The target is a PLAT domain-containing protein from Pseudonocardiaceae, or possibly one domain of it: MTDELTTGIASALTEAAPDGWAKVSLTVSATVLAYDYATEIRLADGRSGDIDLPAEVRGGFRELRTRMYEPGRGTWFSAKIVLTPGVAPEFTFNFDEDPKWWPPLHPTTFTRDLETFPRDEQHVPAWLRNLVAQGTQLERERDTPA

The starting binder is an antibody Fv: VH: QVQLQESGPGLVKPSETLSLTCTVSGFSLTNYRFHWVRQAPGKGLEWLGVIKQDGTTKYNTPFTSRLTISVDTSKNQFSLKLSSVTAADTAVYYCARGDPYDSDHWGQGTLVTVSS VL: EIVLTQSPDFQSVTPKEKVTITCRASQSVKPWLHWYQQKPDQSPKLLIKHGNILDSGIPSRFSGSGSGTDFTLTINSLEAEDAATYYCQQDLKRMWTFGQGTKLEIK

A model of the two together, with the target as the first chain:
């Protein structure tokens, strides 16, 4: 399973948190082309904090995405970890909802992602199906002589 | 670990054929395209051509009459032959894996000098 | 066939400054425009793919923007290690074109 990866991610994120942290929230949006890391840090005095994400956290989420792949069902498109002092780390994973990239990723990104992490038809959400279809058409046009 | 390594003679005489090999390892060759790029001393990057595992090629127009790119899948190797070389063909030659969805990977390059 | 023109050819810059390099394509290459960094005696290193997506491990001070024919690479707070030559590259039809390069030097 993935318990060692999630434990390692949580530990590395805790060590990187700024002094006086009261809550750390990290949202990861991912495809094979791109990973986006959005942090929100609240300090005990109520101010916002900053964090420099360690390579171990970034690498851990990349590995976690691969290990959580289930043949026919795919892998997650976004993940969230929330840390609160004295509370067990809270992870959530989004397999099926549109993570709503901004700026939008090119549709071919999702075509490649589905080729890398295939899903049975019944597990392909409509938003993903639409982007994959657009990306497939664009790749076909790219291979056509001018 | 993904690796590409260029090999071949460092010195080639004018009018002869430059011959290089790129050996690849650490990944499946399927679905990847492999490029040859060169760089004359002090100059920019110049694309030569591309090959797929099935042997399909595309060449940069100035090189179509002199350039052959080939593949030996049993050895995980891609080769470049450039005929009728002159001093203008002196350059560092790179092979590179081209897949915009994965990180690109380049060999470390090999210098080929064309001289008598 | 597809020509990429970079500007400037050369720039001498002070650490901590913001640096902007442009690349103009002779036709639309969206999204197939990438940026490379090359240090002396090294292979080119991919920085930015699809115009604005940082490759894994690239520092956040690098960013890319633009679409269609006009693209920009930005270094928001230049560090000494960023002294290098930068190339834009397109692969719209699986055939590559490189810009002529932009050399950045410190000072």
């Amino acid at each position: 399973m993935t318990d060692e990866l999630t434990t390692g991610i949580a530990s590395a994120l805790t060590e990187a948190a700024p002094d006086g942290w009261a809550k750390v929230s990290l949202t990861v949006s991912a495809t094979v082309l791109a990973y986006d890391y959005a942090t929100e840090i609240r300090l005990a005095d109520g101010r916002s904090g900053d964090i420099d994400l360690p390579a171990e956290v970034r690498g851990g989420f990349r590995e976690l995405r691969t290990r959580m792949y289930e043949p026919g069902r795919g892998t997650w498109f976004s993940a969230k970890i929330v840390l609160t002092p004295g509370v067990a780390p809270e992870f959530t994973f989004n397999f099926d909802e549109d993570p709503k990239w901004w700026p939008p990723l090119h549709p071919t990104t999702f075509t490649r992602d589905l080729e890398t992490f295939p899903r049975d038809e019944q597990h392909v959400p409509a938003w993903l199906r639409n982007l994959v279809a657009q990306g497939t058409q664009l790749e076909r046009e790219r291979d056509t002589p001018a | 670990q993904v690796q590409l390594q260029e090999s071949g003679p460092g010195l080639v005489k004018p009018s002869e054929t430059l011959s290089l090999t790129c050996t690849v390892s650490g990944f499946s060759l399927t679905n990847y395209r492999f490029h040859w790029v060169r760089q004359a001393p002090g100059k920019g990057l110049e694309w030569l051509g591309v090959i797929k595992q099935d042997g399909t090629t595309k060449y940069n127009t100035p090189f179509t009459s002199r350039l052959t790119i080939s593949v030996d899948t049993s050895k995980n190797q891609f080769s470049l032959k450039l005929s009728s070389v002159t001093a203008a063909d002196t350059a560092v030659y790179y092979c590179a894996r081209g897949d915009p969805y994965d990180s690109d990977h380049w060999g470390q390059g090999t210098l080929v000098t064309v001289s008598s | 066939e597809i020509v990429l023109t970079q500007s400037p050819d050369f720039q001498s810059v002070t650490p901590k400054e913001k640096v902007t390099i442009t690349c103009r394509a002779s036709q639309s290459v969206k999204p197939w425009l990438h940026w490379y960094q090359q240090k002396p005696d090294q292979s080119p290193k991919l920085l930015i793919k699809h115009g604005n997506i940082l490759d894994s491990g690239i520092p956040s001070r690098f960013s890319g923007s633009g679409s269609g024919t006009d693209f920009t690479l930005t270094i928001n707070s230049l560090e000494a290690e960023d002294a290098a030559t930068y190339y834009c590259q397109q692969d719209l039809k699986r055939m590559w074109t490189f810009g002529q390069g932009t050399k950045l030097e410190i000072k």

The site comprises target residues Val32 to Ala34, a loop and helix spanning Pro103 to Thr116, and a charged helix and tail spanning Leu138 to Ala146. Numbering is sequential along each chain. Nothing here is measured: all structures and outcomes come from a prediction model. Each step modifies the best design so far, called the reference, and only improvements are carried forward.

## Step 1: Light-chain 91 and 93

Light-chain p.Asp91Asn and p.Lys93Arg replace an aspartate salt-bridged to target Arg142 and a lysine hydrogen-bonded to the target's Glu141 backbone. Should the binder carry both, its predicted affinity falls. The variant cannot be placed reliably, so the lost negative charge is only a possible cause.

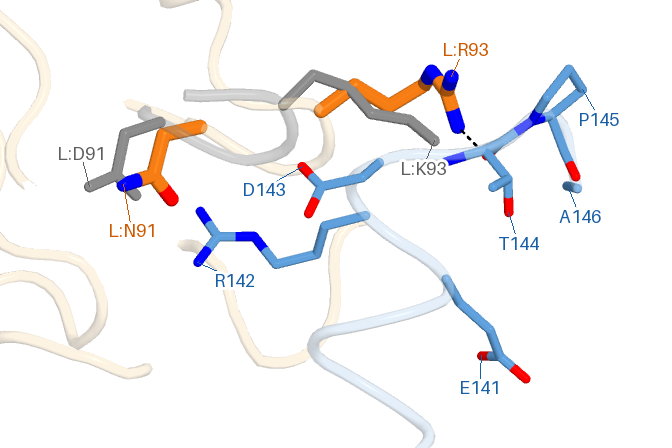
Light-chain p.Asp91Asn and p.Lys93Arg, with old side chains gray, new ones orange and target Glu141 to Ala146 blue. These views use one predicted model apiece and draw its polar contacts as dashes; the text goes by what most predictions agree on, which may be fewer bonds.

## Step 2: Light-chain 56 and 91

Light-chain p.Ser56Thr alters a residue that grazes target Arg62, while p.Asp91Ile replaces the partner of target Arg142. With both, the binder likely ranks far below the reference. Its pose is uncertain, but isoleucine cannot form a salt bridge, which may leave the arginine poorly compensated.

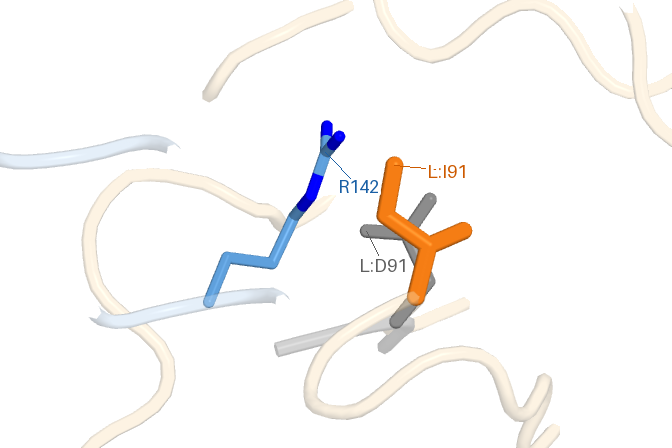
Light-chain p.Asp91Ile beside target Arg142.

## Step 3: Heavy-chain 33 and 101

Heavy-chain p.Arg33Tyr replaces an arginine paired with target Asp143. Heavy-chain p.Tyr101Arg replaces a tyrosine that hydrogen-bonds to target Thr108 and Glu139 and also rests against Thr109 and Arg112. Assuming both substitutions, the modelled complex is far less stable. No dependable pose emerges, though the lost salt bridge and repulsion from target Arg112 could each contribute.

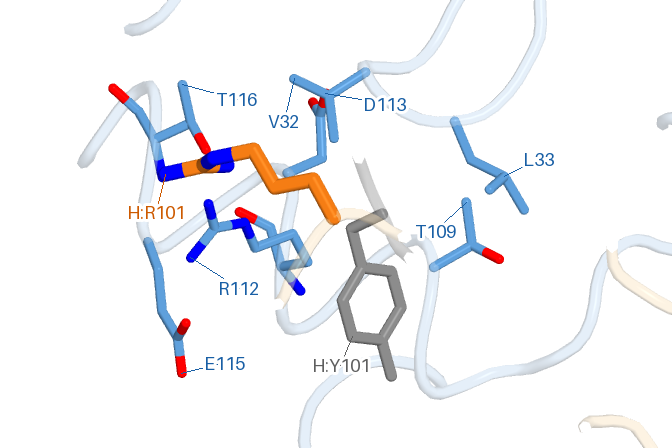
Heavy-chain p.Tyr101Arg, overlaid on the reference pose, near target Thr109, Arg112 and Glu115.

## Step 4: Heavy-chain 100 and light-chain 92

Heavy-chain p.Pro100Tyr alters a proline that brushes target Leu33, and light-chain p.Leu92Phe a leucine whose backbone hydrogen-bonds to target Arg142. Predicted binding, given this pair, drops. The new contacts are uncertain; replacing the rigid proline may reshape its loop, but neither substitution is tested alone.

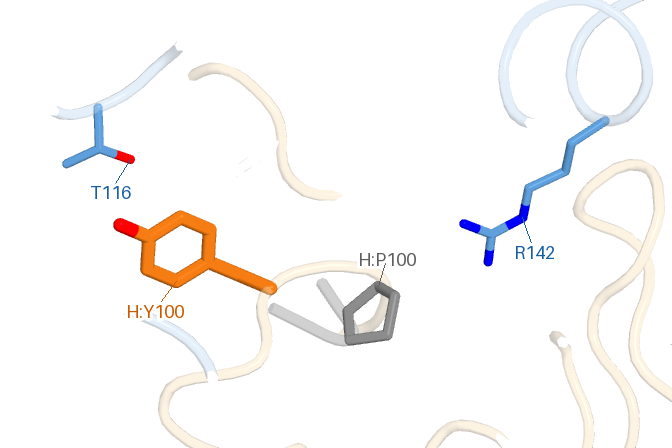
Heavy-chain p.Pro100Tyr with target Thr116 and Arg142.

## Step 5: Light-chain 93 and 94

Light-chain p.Lys93Arg, at the contact with target Glu141, accompanies p.Arg94Met. The original Arg94 forms salt bridges with target Glu139 and Asp143 but lies against the like-charged Arg142. Set against the reference, the variant shows far inferior predicted binding. It has no reliable pose, and the two bridges may be needed in this background.

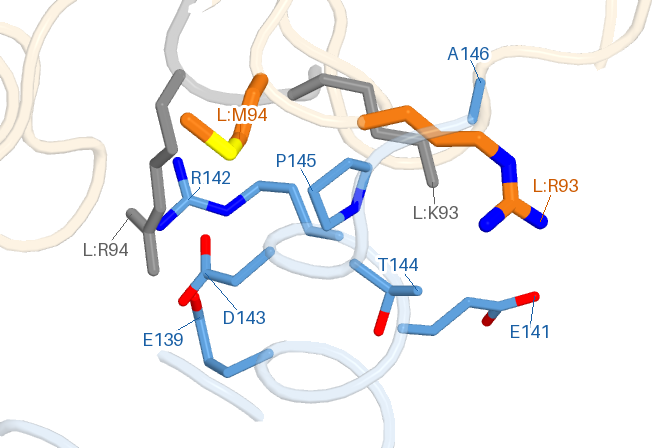
Light-chain p.Lys93Arg and p.Arg94Met near target Glu139, Arg142 and Asp143.

## Step 6: Light-chain 32 and 49

Light-chain p.Trp32Tyr shrinks a ring lying against target Thr108 and Arg142, and p.Lys49Asn shortens a framework residue bonded to the target's Leu33 backbone. Against the target, the pair makes for a much worse predicted binder. Reduced packing is a plausible cause, although the structure is too uncertain to confirm it.

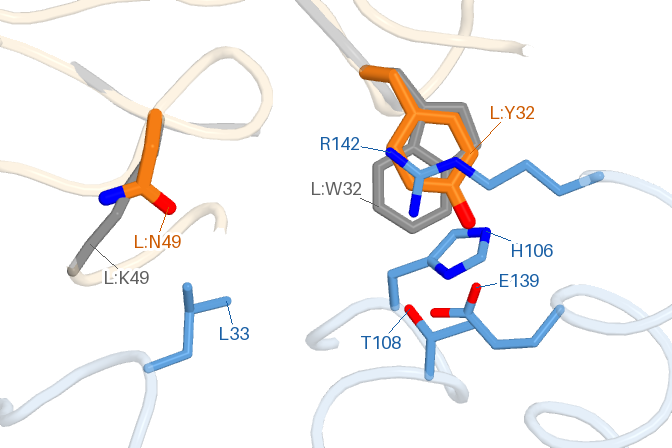
Light-chain p.Trp32Tyr and p.Lys49Asn, overlaid on the reference pose, near target Leu33, Thr108 and Arg142.

## Step 7: Light-chain 31 and 93

Light-chain p.Pro31Gly removes a ring resting on target His106, while p.Lys93Arg replaces the lysine bonded to target Glu141. Should the binder carry both, its affinity is expected to rise, and this variant becomes the reference.

Both new residues touch the target only lightly, but light-chain Lys30 now engages target His106, Leu138 and Glu141. Heavy-chain Asp99 loses its bridge to target Arg112, and light-chain Lys49 its hold on target Leu33. Since Arg93 also appears in two poorer variants, glycine may be helping by letting its loop shift.

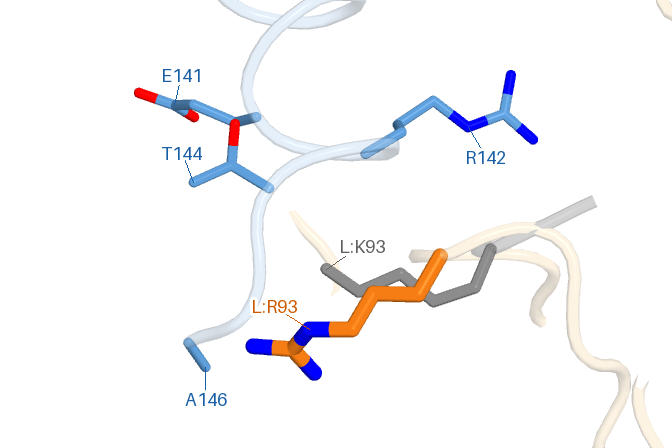
Light-chain p.Lys93Arg near target Glu141, Arg142, Thr144 and Ala146.

## Step 8: Heavy-chain 101 and light-chain 52

Heavy-chain p.Tyr101Val removes a ring now lying against target Val32, Leu33 and Arg112. Light-chain p.Asn52Asp alters an amide bonded to the target's Pro104 backbone. With both, the binder likely ranks far below the reference. No pose is trustworthy, but valine's short reach and aspartate's lack of a side-chain hydrogen-bond donor could both matter.

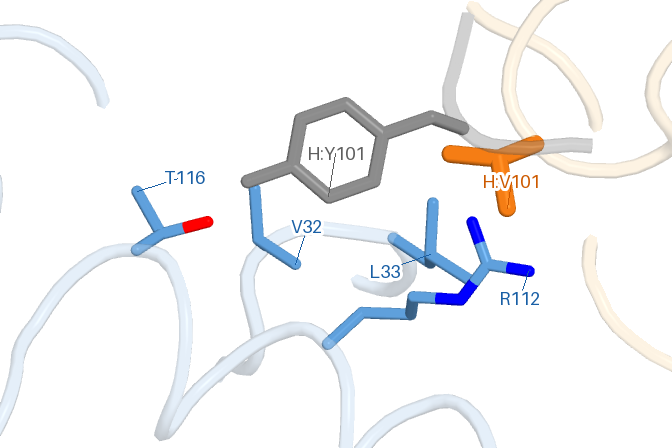
Heavy-chain p.Tyr101Val, overlaid on the reference pose, near target Val32, Leu33 and Arg112.

## Step 9: Light-chain 52 and 91

Light-chain p.Asn52Tyr and p.Asp91Gly replace the partners of target Pro104 and Arg142, respectively. Assuming the binder acquires both, the computed complex is much less stable. Tyr52 hydrogen-bonds to the target backbone at Pro104 and Leu105, whereas Gly91 scarcely reaches target Arg142. The lost salt bridge probably outweighs the added contacts, consistent with steps 1 and 2.

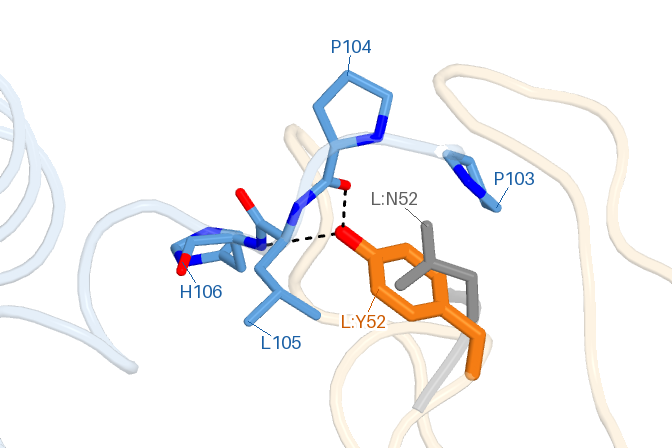
Light-chain p.Asn52Tyr beside target Pro103 to His106.

## Step 10: Light-chain 32 and 49

Light-chain p.Trp32Thr replaces a ring now spanning target His106, Thr108, Leu138, Glu139 and Arg142, and p.Lys49Met alters a marginal contact with target Leu33. Given these substitutions, predicted binding drops sharply. The pose is unresolved, but threonine seems too small to cover the tryptophan's footprint.

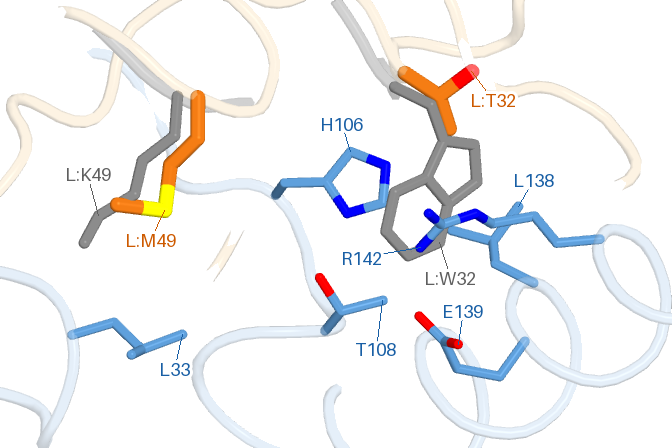
Light-chain p.Trp32Thr and p.Lys49Met near target Leu33, His106, Leu138 and Arg142.

## Step 11: Light-chain 92 and 94

Light-chain p.Leu92Phe enlarges a residue that now only grazes target Arg142, and p.Arg94Met replaces the arginine bridging target Glu139 and Asp143. Set against the reference, the variant shows superior predicted binding and takes its place.

Phe92 lies against target Glu141 and Arg142, and Met94 against target Asp143 and Pro145. Light-chain Arg93 and Met94 both form backbone-to-backbone hydrogen bonds with target Arg142. Better packing and relief of repulsion may repay the lost bridges. Each substitution appears earlier in a poorer variant, so context seems to matter.

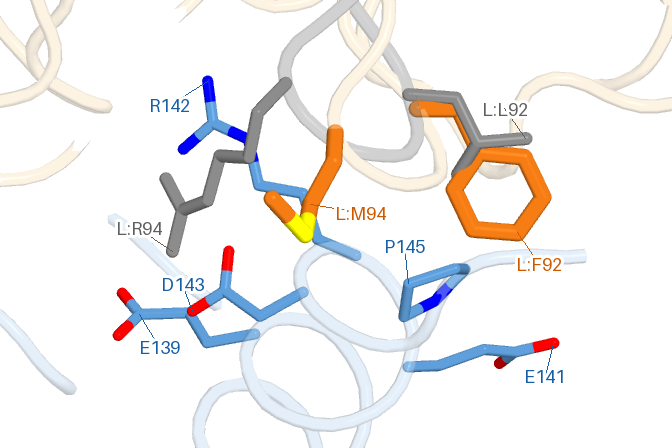
Light-chain p.Leu92Phe and p.Arg94Met near target Glu141, Arg142, Asp143 and Pro145.

## Step 12: Heavy-chain 33 and light-chain 49

Heavy-chain p.Arg33Gln neutralizes a residue paired with target Asp143 but close to Arg142. Light-chain p.Lys49Arg alters a lysine again resting on target Leu33. Together they make for an essentially unchanged predicted binder, and the reference stands. Gln33 hydrogen-bonds to target Asp143, while Arg49 only brushes target Leu33. Reduced repulsion may offset the lost salt bridge.

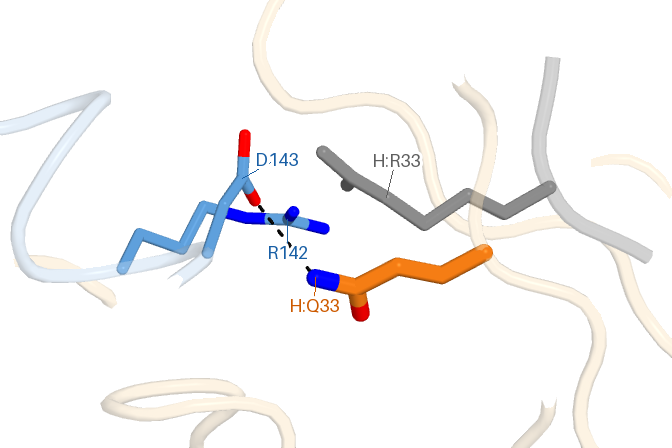
Heavy-chain p.Arg33Gln beside target Arg142 and Asp143.

## Step 13: Heavy-chain 98 and light-chain 96

Heavy-chain p.Gly98Glu and light-chain p.Trp96Tyr alter positions without consistent target contacts. Should the binder carry both, its predicted affinity rises, giving a new reference.

Glu98 forms a salt bridge with target Arg142, and Tyr96 hydrogen-bonds to the same residue. Heavy-chain Pro100 also engages target Arg112, while heavy-chain Tyr101 leaves target Leu33 and bonds to Glu115. Surrounding Arg142 with complementary polar groups probably explains the gain, though the two contributions cannot be separated.

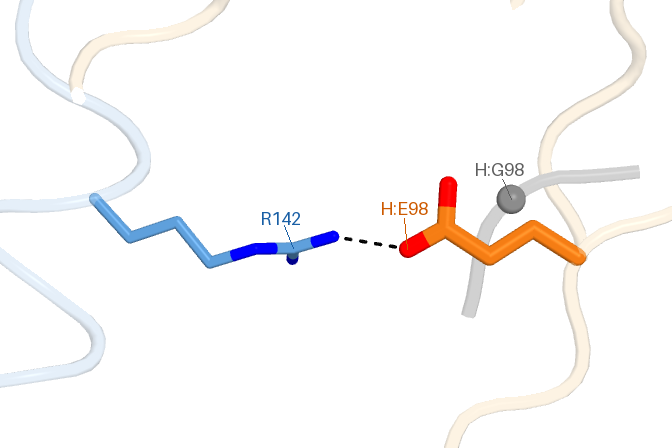
Heavy-chain p.Gly98Glu beside target Arg142.

## Step 14: Light-chain 92 and 93

Light-chain p.Phe92Trp enlarges the ring against target Glu141 and Arg142, and p.Arg93Leu replaces a residue touching target Ala146 and bonded to the Arg142 backbone. With both, the binder likely ranks below the reference. Trp92 keeps the same partners, but Leu93 rests on target Pro145 without the backbone bond. That loss may contribute, as may the broken bridge between light-chain Lys30 and target Glu141.

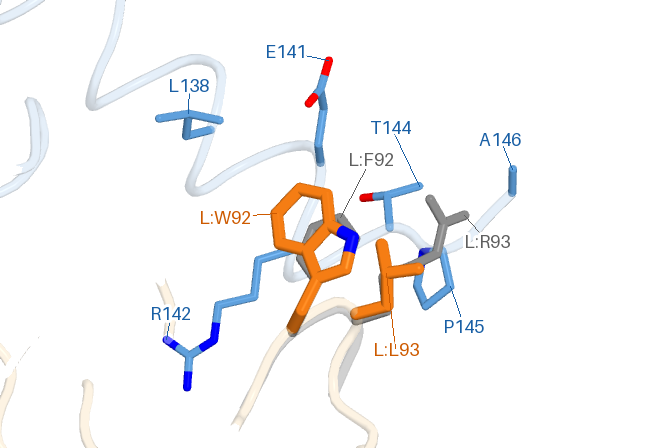
Light-chain p.Phe92Trp and p.Arg93Leu near target Glu141, Arg142, Pro145 and Ala146.

## Step 15: Heavy-chain 98 and light-chain 52

Heavy-chain p.Glu98Asp shortens an acid paired with target Arg142, and light-chain p.Asn52Pro replaces the amide bonded to target Pro104. Assuming both, the modelled complex is far less stable.

Asp98 keeps the bridge, while Pro52 touches target Leu105 but cannot donate a hydrogen bond. Heavy-chain Pro100 and Tyr101 trade their bonds to target Arg112 and Glu115 for other contacts. Either the missing donor or a loop displaced by the shorter acid could be responsible.

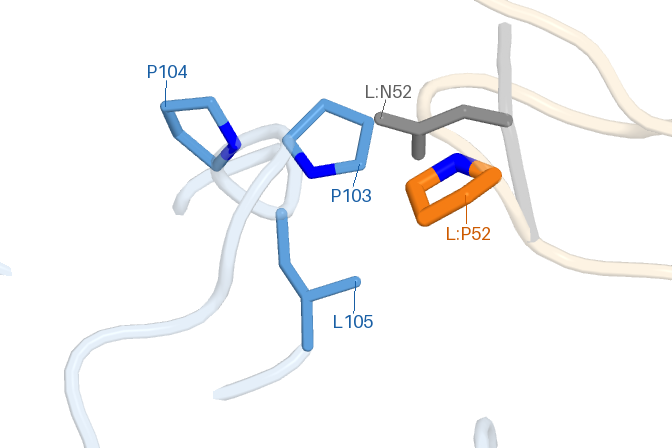
Light-chain p.Asn52Pro beside target Pro103, Pro104 and Leu105.

## Step 16: Heavy-chain 101 and light-chain 92

Heavy-chain p.Tyr101His alters the ring contacting target Arg112 and Glu115, and light-chain p.Phe92Arg replaces the one against target Glu141 and Arg142. Predicted binding, given both, stays about level, so the reference is retained. His101 keeps both partners. Arg92 gains a salt bridge to target Glu141 as light-chain Lys30 loses its own, suggesting an even exchange.

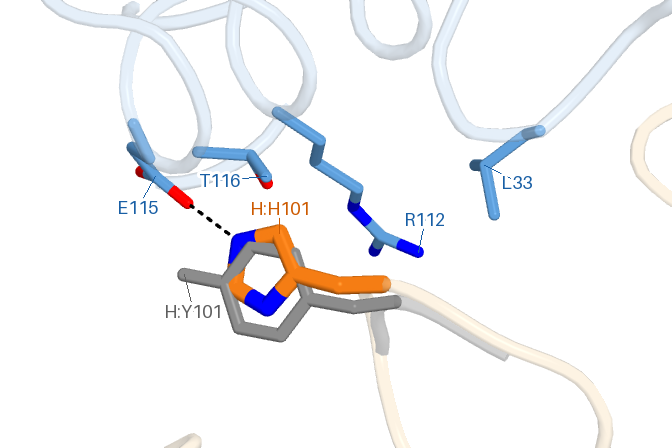
Heavy-chain p.Tyr101His near target Leu33, Arg112, Glu115 and Thr116.

## The resulting interface

The best design comes from step 13 and is predicted to bind far better than the starting Fv: VH: QVQLQESGPGLVKPSETLSLTCTVSGFSLTNYRFHWVRQAPGKGLEWLGVIKQDGTTKYNTPFTSRLTISVDTSKNQFSLKLSSVTAADTAVYYCAREDPYDSDHWGQGTLVTVSS VL: EIVLTQSPDFQSVTPKEKVTITCRASQSVKGWLHWYQQKPDQSPKLLIKHGNILDSGIPSRFSGSGSGTDFTLTINSLEAEDAATYYCQQDFRMMYTFGQGTKLEIK

It carries heavy-chain p.Gly98Glu and light-chain p.Pro31Gly, p.Leu92Phe, p.Lys93Arg, p.Arg94Met and p.Trp96Tyr.

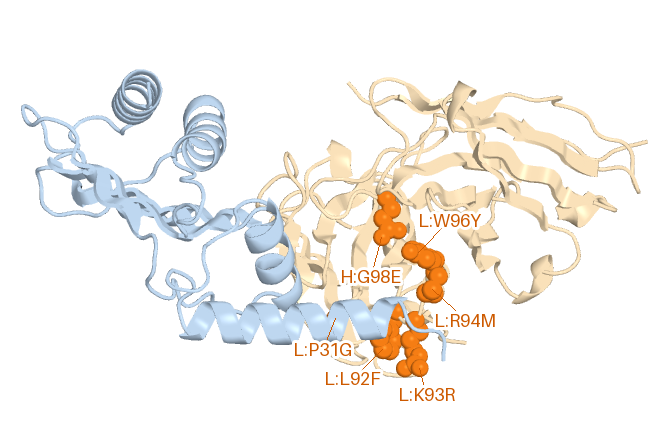
The final complex, with the target pale blue, the binder pale orange and the substituted side chains as orange spheres.

The predictions favor a binder that encloses target Arg142, with acids at light-chain 91 and heavy-chain 98, a hydroxyl at light-chain 96, a broad tryptophan at light-chain 32 and backbone hydrogen bonds from light-chain 93 and 94. Within the light chain, they also favor phenylalanine at 92 paired with methionine at 94, once Gly31 and Arg93 are present. Farther out, they favor asparagine at light-chain 52 and a hydrogen-bonding aromatic ring, tyrosine or histidine, at heavy-chain 101. Glutamine at heavy-chain 33 and arginine at light-chain 92 appear tolerated.

Because the substitutions come in pairs, these preferences remain inferences. The predictions argue most consistently against removing the charge of light-chain Asp91, shrinking light-chain Trp32, replacing light-chain Asn52 or giving up the ring at heavy-chain 101.